# Editing a minibinder against a ribonuclease P protein

The target is the ribonuclease P protein component from Sporomusaceae.

Target sequence: MHCFKKCEKLRKNQEFQAVYKEGRSLANRMLVLYVLPVEGTERKVGISVSKRLGCAVVRNRCKRLLKEAFRLNRNYLKTGVQLVFICRKPMVGSHYEAVADSFRHICRKSKVWQTGGEES

Starting binder: QTLKDFVQELKKALAEGDFREALRILREFFSYIVDNGDTLNSEYDRLLEEEAFDVADKIFDQLQ

This is the structural model for those sequences.
């Protein structure tokens, strides 16, 4: 199920390139995350799945799992950022809960995780 | 630069443990794939792209 709103999705090549060129990166076992702070309160997210990870069916499953992890956790993530998630080999074939755990972990490690000022 | 150049530069940076340089090359490599990925359709290009991503994974394994 697609869960990105149109306004939250990186769409243009130049948007991905800006994040890669100017952003900071961190990695865990399943993911690499590039973070580019931006002015304002917008948040945009892109997902990159290399052709080497498999055929289209495999790659589309990886994208769907990450989109679902984002959808279910979006309210815990900071705004004013542009994010690119790069899928790594160990994510291929993983169950949703392992992917979601990895998603939350890299967001915390990257200091992107935040629930709001009045709750933890 | 070419995919072969990226593979060679990433391997050198990994072998030397120069992870600041490795990350610099990686952002250039990912940007290159954004611009050129749709045109990299030959078997030769696909094999080089696969090799570059395999080296990138080794770099990230060292950094985590």

All structures were computed, as was every verdict on whether an edit helps, harms or leaves binding alone; nothing was measured.

## 1. Candidate p.Phe53Leu/p.Phe60Leu

Two phenylalanines on binder helix 3 became leucines. Phe53 had rested against the target's Ser50 and Arg52, and Phe60 against its Ala27 and Val32.

The candidate was predicted to bind worse than the starting design, which remained the running best. No reliable bound structure emerged. Leucine is hydrophobic but lacks a broad, flat face, so packing may have suffered at either site.

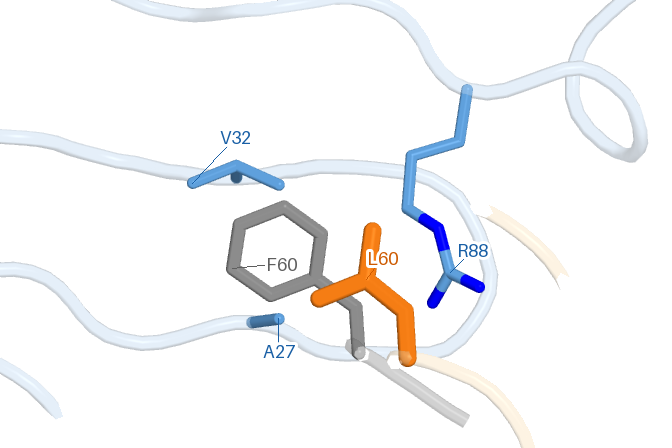
The p.Phe60Leu edit near target Ala27, Val32 and Arg88, with the old side chain gray, the new one orange and target residues blue. Each close-up shows one of several predicted models, with close polar atoms joined by dashes; the text counts only contacts that most of the models share.

## 2. Candidate p.Phe30Trp/p.Phe60Tyr

Both edits kept an aromatic ring. Phe30, on binder helix 2, had sat against the target's Tyr20, Tyr34 and Ile86, while Phe60 covered target Ala27 and Val32.

The modelled interface deteriorated, and the pair was dropped. The binder's placement was uncertain. Tryptophan may have been too bulky for its site, though its effect could not be separated from the tyrosine's.

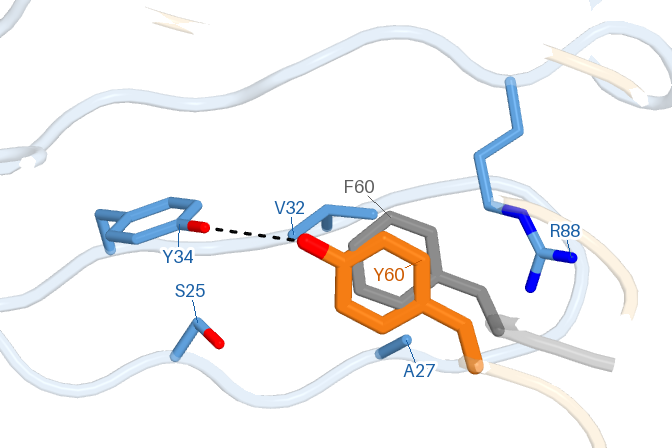
The p.Phe60Tyr edit with target Ser25, Ala27, Val32, Tyr34 and Arg88.

## 3. Candidate p.Leu40Val/p.Phe60Ile

Leu40, in a binder loop, had only grazed the target's Lys51. Phe60 had packed against target Ala27 and Val32.

These edits were predicted to weaken binding and were not kept. There was no dependable pose to inspect. Position 60 seemed the likelier cause, since a short, branched isoleucine covers a strand surface less well than a ring.

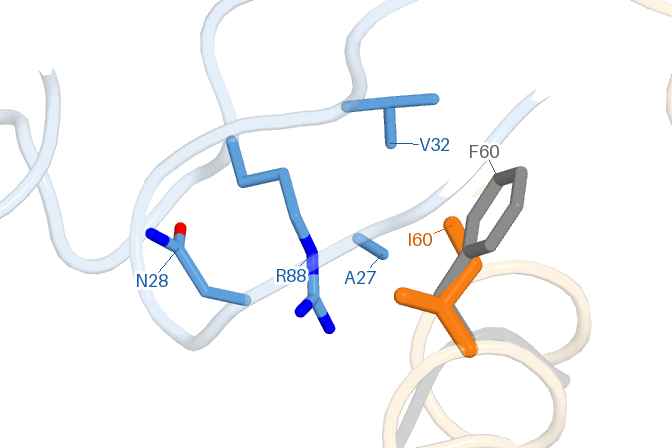
The p.Phe60Ile edit with target Ala27, Asn28, Val32 and Arg88.

## 4. Candidate p.Asp54Tyr

Asp54, on binder helix 3, had formed salt bridges with the target's Arg52 and Lys89.

Tyrosine there was predicted to impair binding, so the aspartate stayed. The complex could not be modelled with confidence, but a bulky neutral ring was probably a poor substitute for a negative charge between basic side chains.

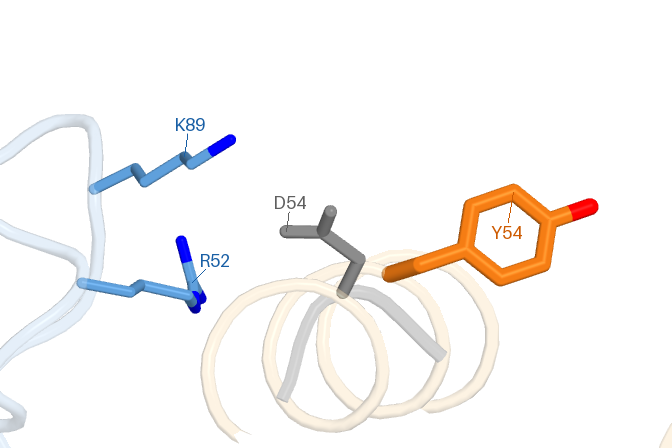
The p.Asp54Tyr variant laid onto the earlier design's pose, with target Arg52 and Lys89.

## 5. Candidate p.Ser31Trp/p.Asp57Gln

On binder helix 2, Ser31 had hydrogen-bonded through its backbone to target Gln17. On helix 3, Asp57 had made salt bridges to target Arg52 and Arg88, and its backbone also bonded to Arg88.

The candidate was predicted to bind worse and was set aside. It settled into no clear binding mode. Losing the charge between the arginines was a plausible cause, and the large tryptophan may have contributed.

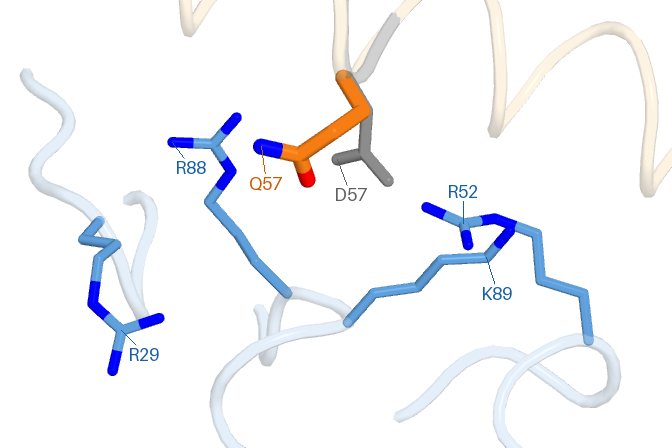
The p.Asp57Gln edit, with the variant laid onto the earlier design's pose, beside target Arg29, Arg52, Arg88 and Lys89.

## 6. Candidate p.Asp57Asn

Here the binder's Asp57, partner of target Arg52 and Arg88, was changed alone to its neutral amide counterpart.

The modelled interface deteriorated, leaving the running best unchanged. Although the pose was unreliable, the comparison was informative. Asparagine nearly matches aspartate in shape and can still hydrogen-bond, so the charge itself probably mattered.

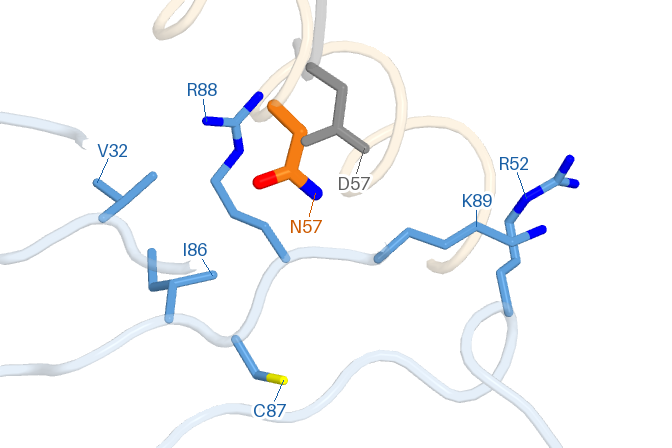
The p.Asp57Asn edit with target Val32, Arg52, Ile86, Cys87, Arg88 and Lys89.

## 7. Candidate p.Arg27Gln/p.Phe53Gln

Arg27, on binder helix 2, had hydrogen-bonded to the backbone of target Lys21 and Gly23 while lying along Lys21. The binder's Phe53 had leaned on target Ser50 and Arg52.

The two glutamines were predicted to weaken binding and were discarded. No trustworthy complex resulted. Arginine can reach several backbone carbonyls at once, which the shorter glutamine may have failed to do, but either edit could have been responsible.

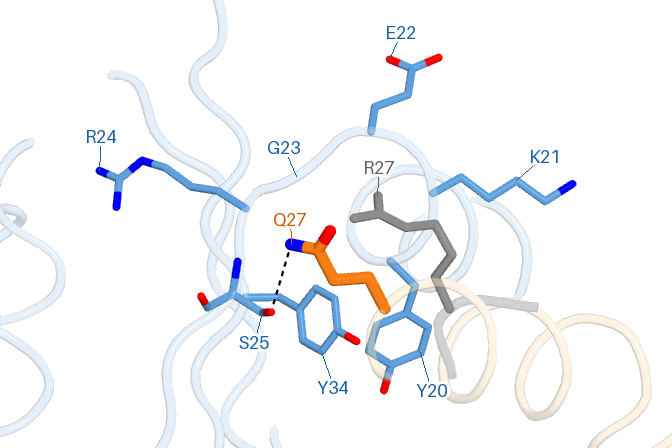
The p.Arg27Gln edit with target Tyr20 through Ser25, and Tyr34.

## 8. Candidate p.Phe60Leu

This edit from candidate 1 was now made alone, replacing the binder ring that lay over target Ala27 and Val32.

The candidate was predicted to bind worse, and Phe60 was retained. Its docking was again uncertain. Hydrophobicity alone was evidently insufficient, which suggested that these small strand residues suit a broad aromatic face. It also meant that candidate 1 said little about position 53.

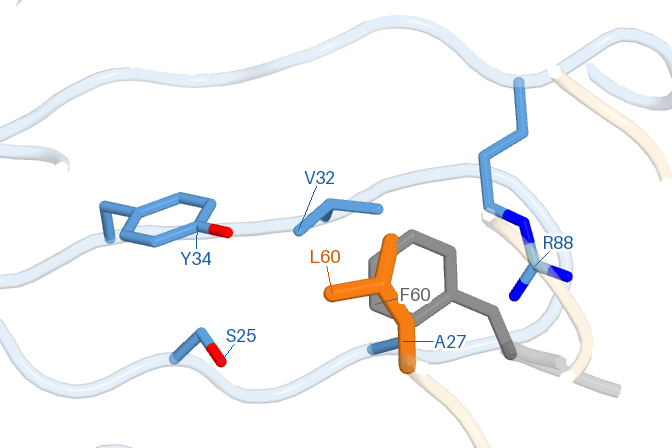
The p.Phe60Leu edit with target Ser25, Ala27, Val32, Tyr34 and Arg88.

## 9. Candidate p.Arg27Leu/p.Phe53Ser

The binder's Arg27 had bonded to the backbone of target Lys21 and Gly23, and its Phe53 had covered target Ser50 and Arg52.

This pair was predicted to impair binding, so the starting design stood. No convincing pose was found. Leucine's side chain cannot donate hydrogen bonds, and serine offers little surface to an arginine, so both edits may have cost something.

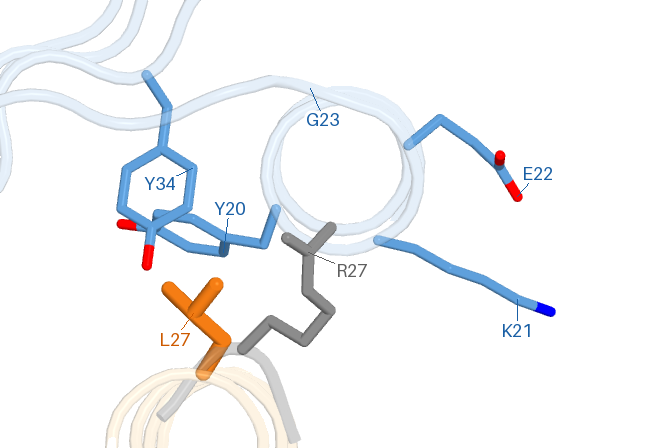
The p.Arg27Leu edit, with the variant laid onto the earlier design's pose, beside target Tyr20, Lys21, Glu22, Gly23 and Tyr34.

## 10. Candidate p.Val34Asn/p.Phe60Tyr

Val34, on binder helix 2, had packed against target Asn13, Gln17 and Tyr20, with a bond from its backbone to Asn13. The binder's Phe60 had rested on target Ala27 and Val32.

The modelled interface improved, and this candidate became the running best. Asn34 lay against target Phe16 and Tyr20. Tyr60 kept the old ring's packing and added a hydrogen bond to target Ser25. Elsewhere, binder Asn41 gained a hydrogen bond to target Lys51, and binder Arg46 no longer sat near that like charge, although Asp54 lost its bridge to target Lys89.

Both new side chains may have suited their partly polar surroundings, but neither could be credited alone. Since Tyr60 also appeared in candidate 2, suspicion for that result shifted toward Trp30.

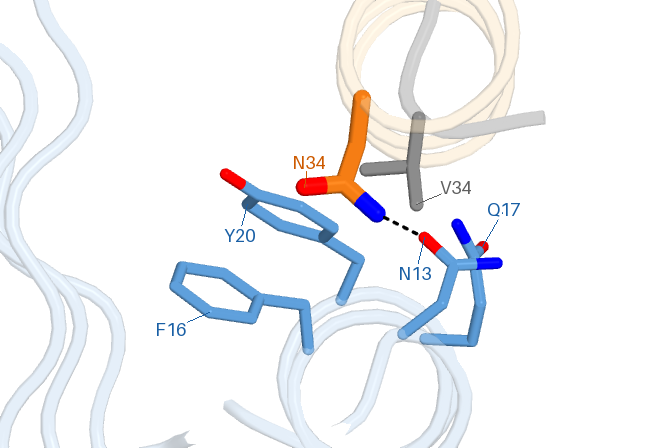
The p.Val34Asn edit with target Asn13, Phe16, Gln17 and Tyr20.

## 11. Candidate p.Ser31Met

In the running best, the binder's Ser31 made only glancing contact with target Gln17 and Tyr20.

Methionine was predicted to strengthen binding greatly and was carried forward. It packed against Gln17, Tyr20 and Lys21 on the target helix, and its backbone bonded to Gln17. The gain came even though binder Asn34 lost contact with target Phe16, and binder Asn41 and Glu49 lost hydrogen bonds to target Lys51 and Ser50, respectively.

A long, flexible, nonpolar side chain probably filled space that serine left empty, adapting to it in a way the rigid tryptophan of candidate 5 might not have.

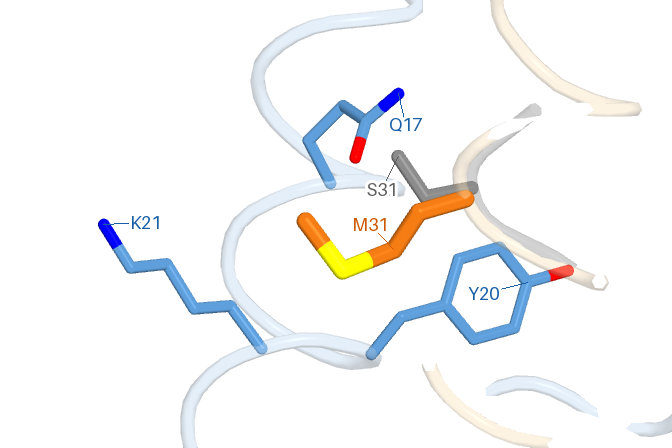
The p.Ser31Met edit with target Gln17, Tyr20 and Lys21.

## 12. Candidate p.Phe30His/p.Glu50Ser

The binder's Phe30 had nestled against target Tyr20, Tyr34 and Ile86. Its Glu50, on helix 3, had lain against target Arg52.

The candidate was predicted to bind better and took over as the running best. His30 preserved the ring's contacts and added a hydrogen bond to target Tyr34, while the binder's new Ser50 only brushed Arg52. A compact ring with polar nitrogens plausibly suited a site lined with tyrosines, though the serine's share was not isolated.

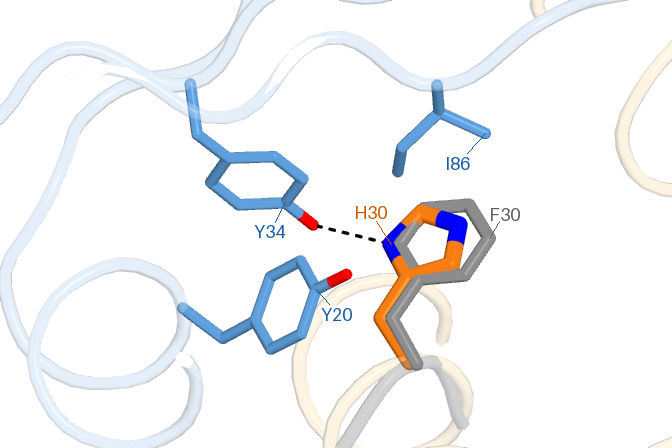
The p.Phe30His edit with target Tyr20, Tyr34 and Ile86.

## 13. Candidate p.His30Val/p.Asn41Leu

The binder's His30 had packed among target Tyr20, Tyr34 and Ile86 and bonded to Tyr34. Asn41, in a binder loop, had scarcely reached target Lys51.

The modelled interface deteriorated sharply, and both edits were rejected. The binder could no longer be placed reliably. Valine offers neither a ring nor a side-chain hydrogen bond, making it the likelier cause, although the loop edit may also have mattered.

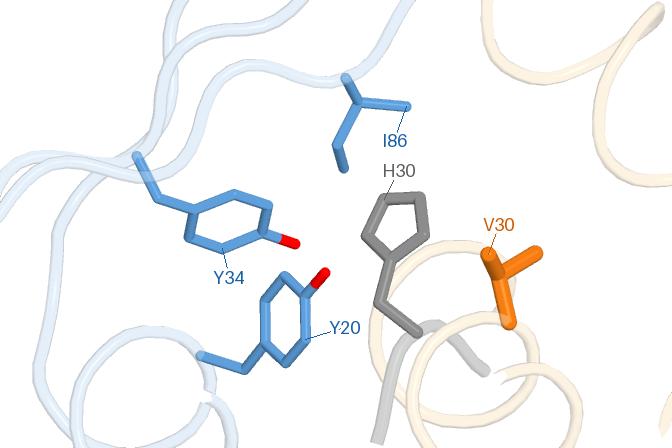
The p.His30Val edit, with the variant laid onto the earlier design's pose, beside target Tyr20, Tyr34 and Ile86.

## 14. Candidate p.Glu49Ile/p.Phe53Glu

Both positions lie on binder helix 3. Glu49 had been in marginal contact with target Ser50, while Phe53 packed against that serine and target Arg52.

Together the edits were predicted to improve binding, giving a new running best. Ile49 made no consistent contact with the target. Glu53 still lay along Arg52 and now hydrogen-bonded to the target's Ser50.

Glutamate may have supplied both the length to pack and a charge suited to this basic region, a combination that leucine, glutamine and serine lacked. An indirect contribution from Ile49 remained possible.

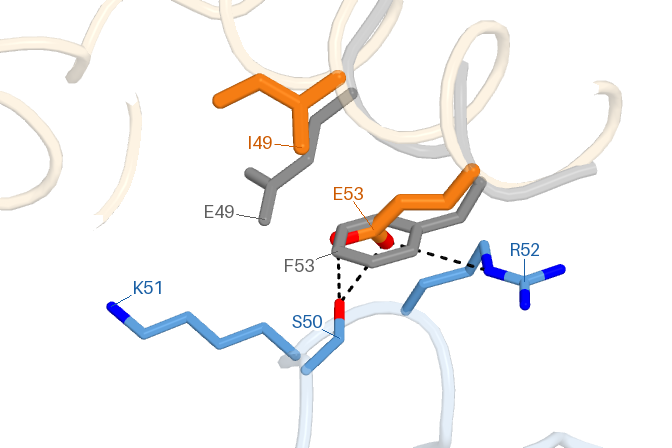
The p.Phe53Glu and p.Glu49Ile edits with target Ser50, Lys51 and Arg52.

## 15. Candidate p.Asp54Ser/p.Tyr60Phe

In the running best, binder Asp54 formed a salt bridge with target Arg52, and binder Tyr60 packed against target Ala27, Val32 and Arg88.

This candidate was predicted to bind far worse and was not adopted. Ser54 had no lasting target contact, and Phe60 kept Ala27 and Val32 but lost Arg88. The missing salt bridge would fit the result of candidate 4, but removing the tyrosine hydroxyl may have added to the loss.

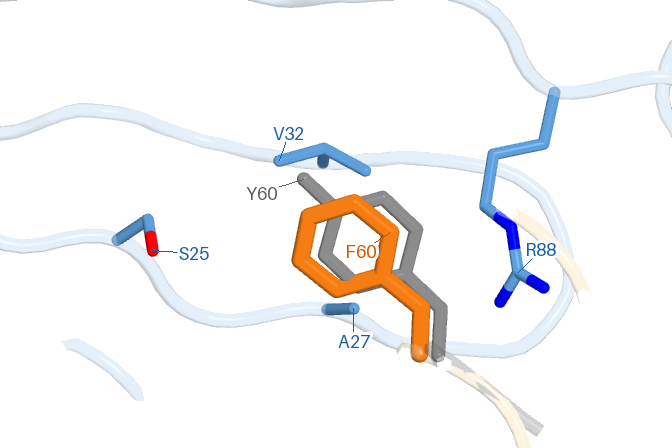
The p.Tyr60Phe edit with target Ser25, Ala27, Val32 and Arg88.

## 16. Candidate p.Asp57Pro

The binder's Asp57 still bridged target Arg52 and Arg88, with its backbone also bonded to Arg88.

Proline was predicted to impair binding severely, so the aspartate remained. No credible bound arrangement was obtained. Like glutamine and asparagine, proline removed the charge, and having no backbone NH, it probably also disturbed helix 3.

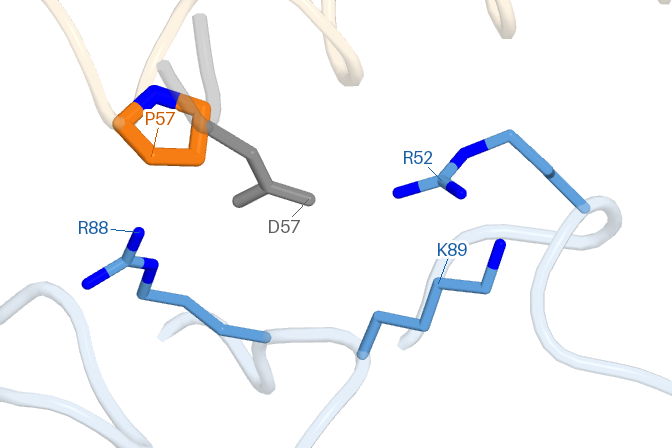
The p.Asp57Pro edit with target Arg52, Arg88 and Lys89.

## 17. Candidate p.Leu26Lys/p.Asp54Met

Leu26, on binder helix 2, had lightly touched target Tyr34. The binder's Asp54 had paired with target Arg52.

A large deterioration of the modelled interface followed, and the running best was kept. The pose was too uncertain to interpret. Methionine, like tyrosine and serine before it, could not form the salt bridge. Lysine also brought positive charge toward a basic target and may have disrupted the binder's own packing.

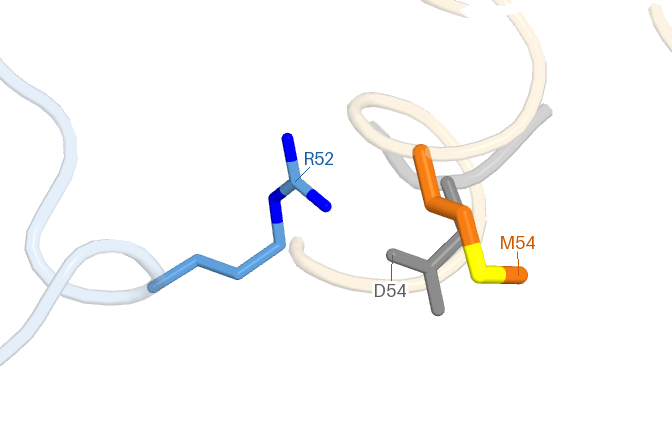
The p.Asp54Met edit, with the variant laid onto the earlier design's pose, beside target Arg52.

## 18. Candidate p.Asn34Arg/p.Glu53Asp

In the running best, binder Asn34 hydrogen-bonded to target Asn13 and Gln17 and packed against Asn13 and Tyr20. Binder Glu53 bonded to target Ser50 and lay along Arg52.

The pair was predicted to weaken binding and was left out. Arg34 packed only against target Phe16, whereas Asp53 kept the same contacts as glutamate. The loss therefore probably came from position 34, where arginine seemed too long to preserve the close hydrogen bonds.

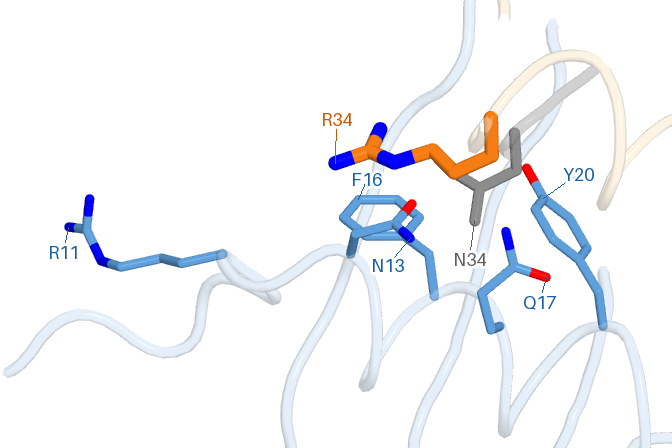
The p.Asn34Arg edit with target Arg11, Asn13, Phe16, Gln17 and Tyr20.

## What the predictions favor

Candidate 14 was the best overall. It carried p.Phe30His/p.Ser31Met/p.Val34Asn/p.Glu49Ile/p.Glu50Ser/p.Phe53Glu/p.Phe60Tyr, had a confidently modelled interface, and was predicted to bind far better than the starting design.

Final binder: QTLKDFVQELKKALAEGDFREALRILREFHMYINDNGDTLNSEYDRLLISEAEDVADKIYDQLQ

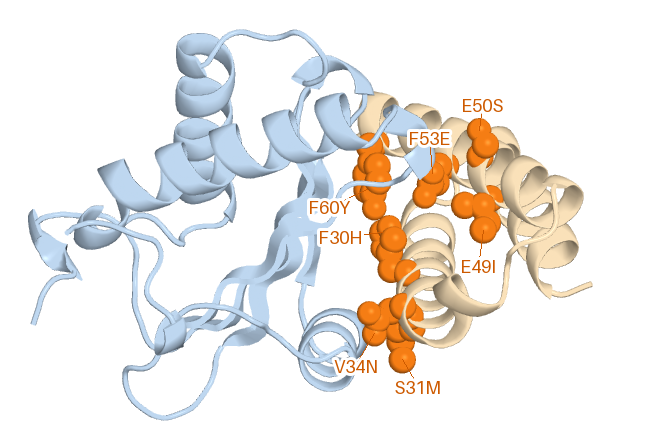
The whole final complex, with the target pale blue, the binder pale orange and the side chains that differ from the start as orange spheres.

On binder helix 2, the predictions favor arginine at 27 to reach the target backbone at Tyr20, Lys21 and Gly23. Position 30 suits a compact ring, ideally one that can bond to target Tyr34. Position 31 suits a flexible hydrophobic side chain across target Gln17, Tyr20 and Lys21, and methionine there was the only edit shown to help by itself. A small amide fits at 34, beside target Asn13 and Gln17.

On binder helix 3, they favor acidic residues at 53, 54 and 57, facing target Ser50, Arg52 and Arg88. Position 60 needs an aromatic ring over target Ala27 and Val32, preferably tyrosine. Binder Asp35, Asp61 and Gln64 also made polar contacts but were never varied.

The clearest things to avoid are neutral residues at 54 or 57, proline within helix 3, and aliphatic replacements at 60. On the weaker evidence of paired edits, the predictions also disfavor removing Arg27, tryptophan or valine at 30, and arginine at 34.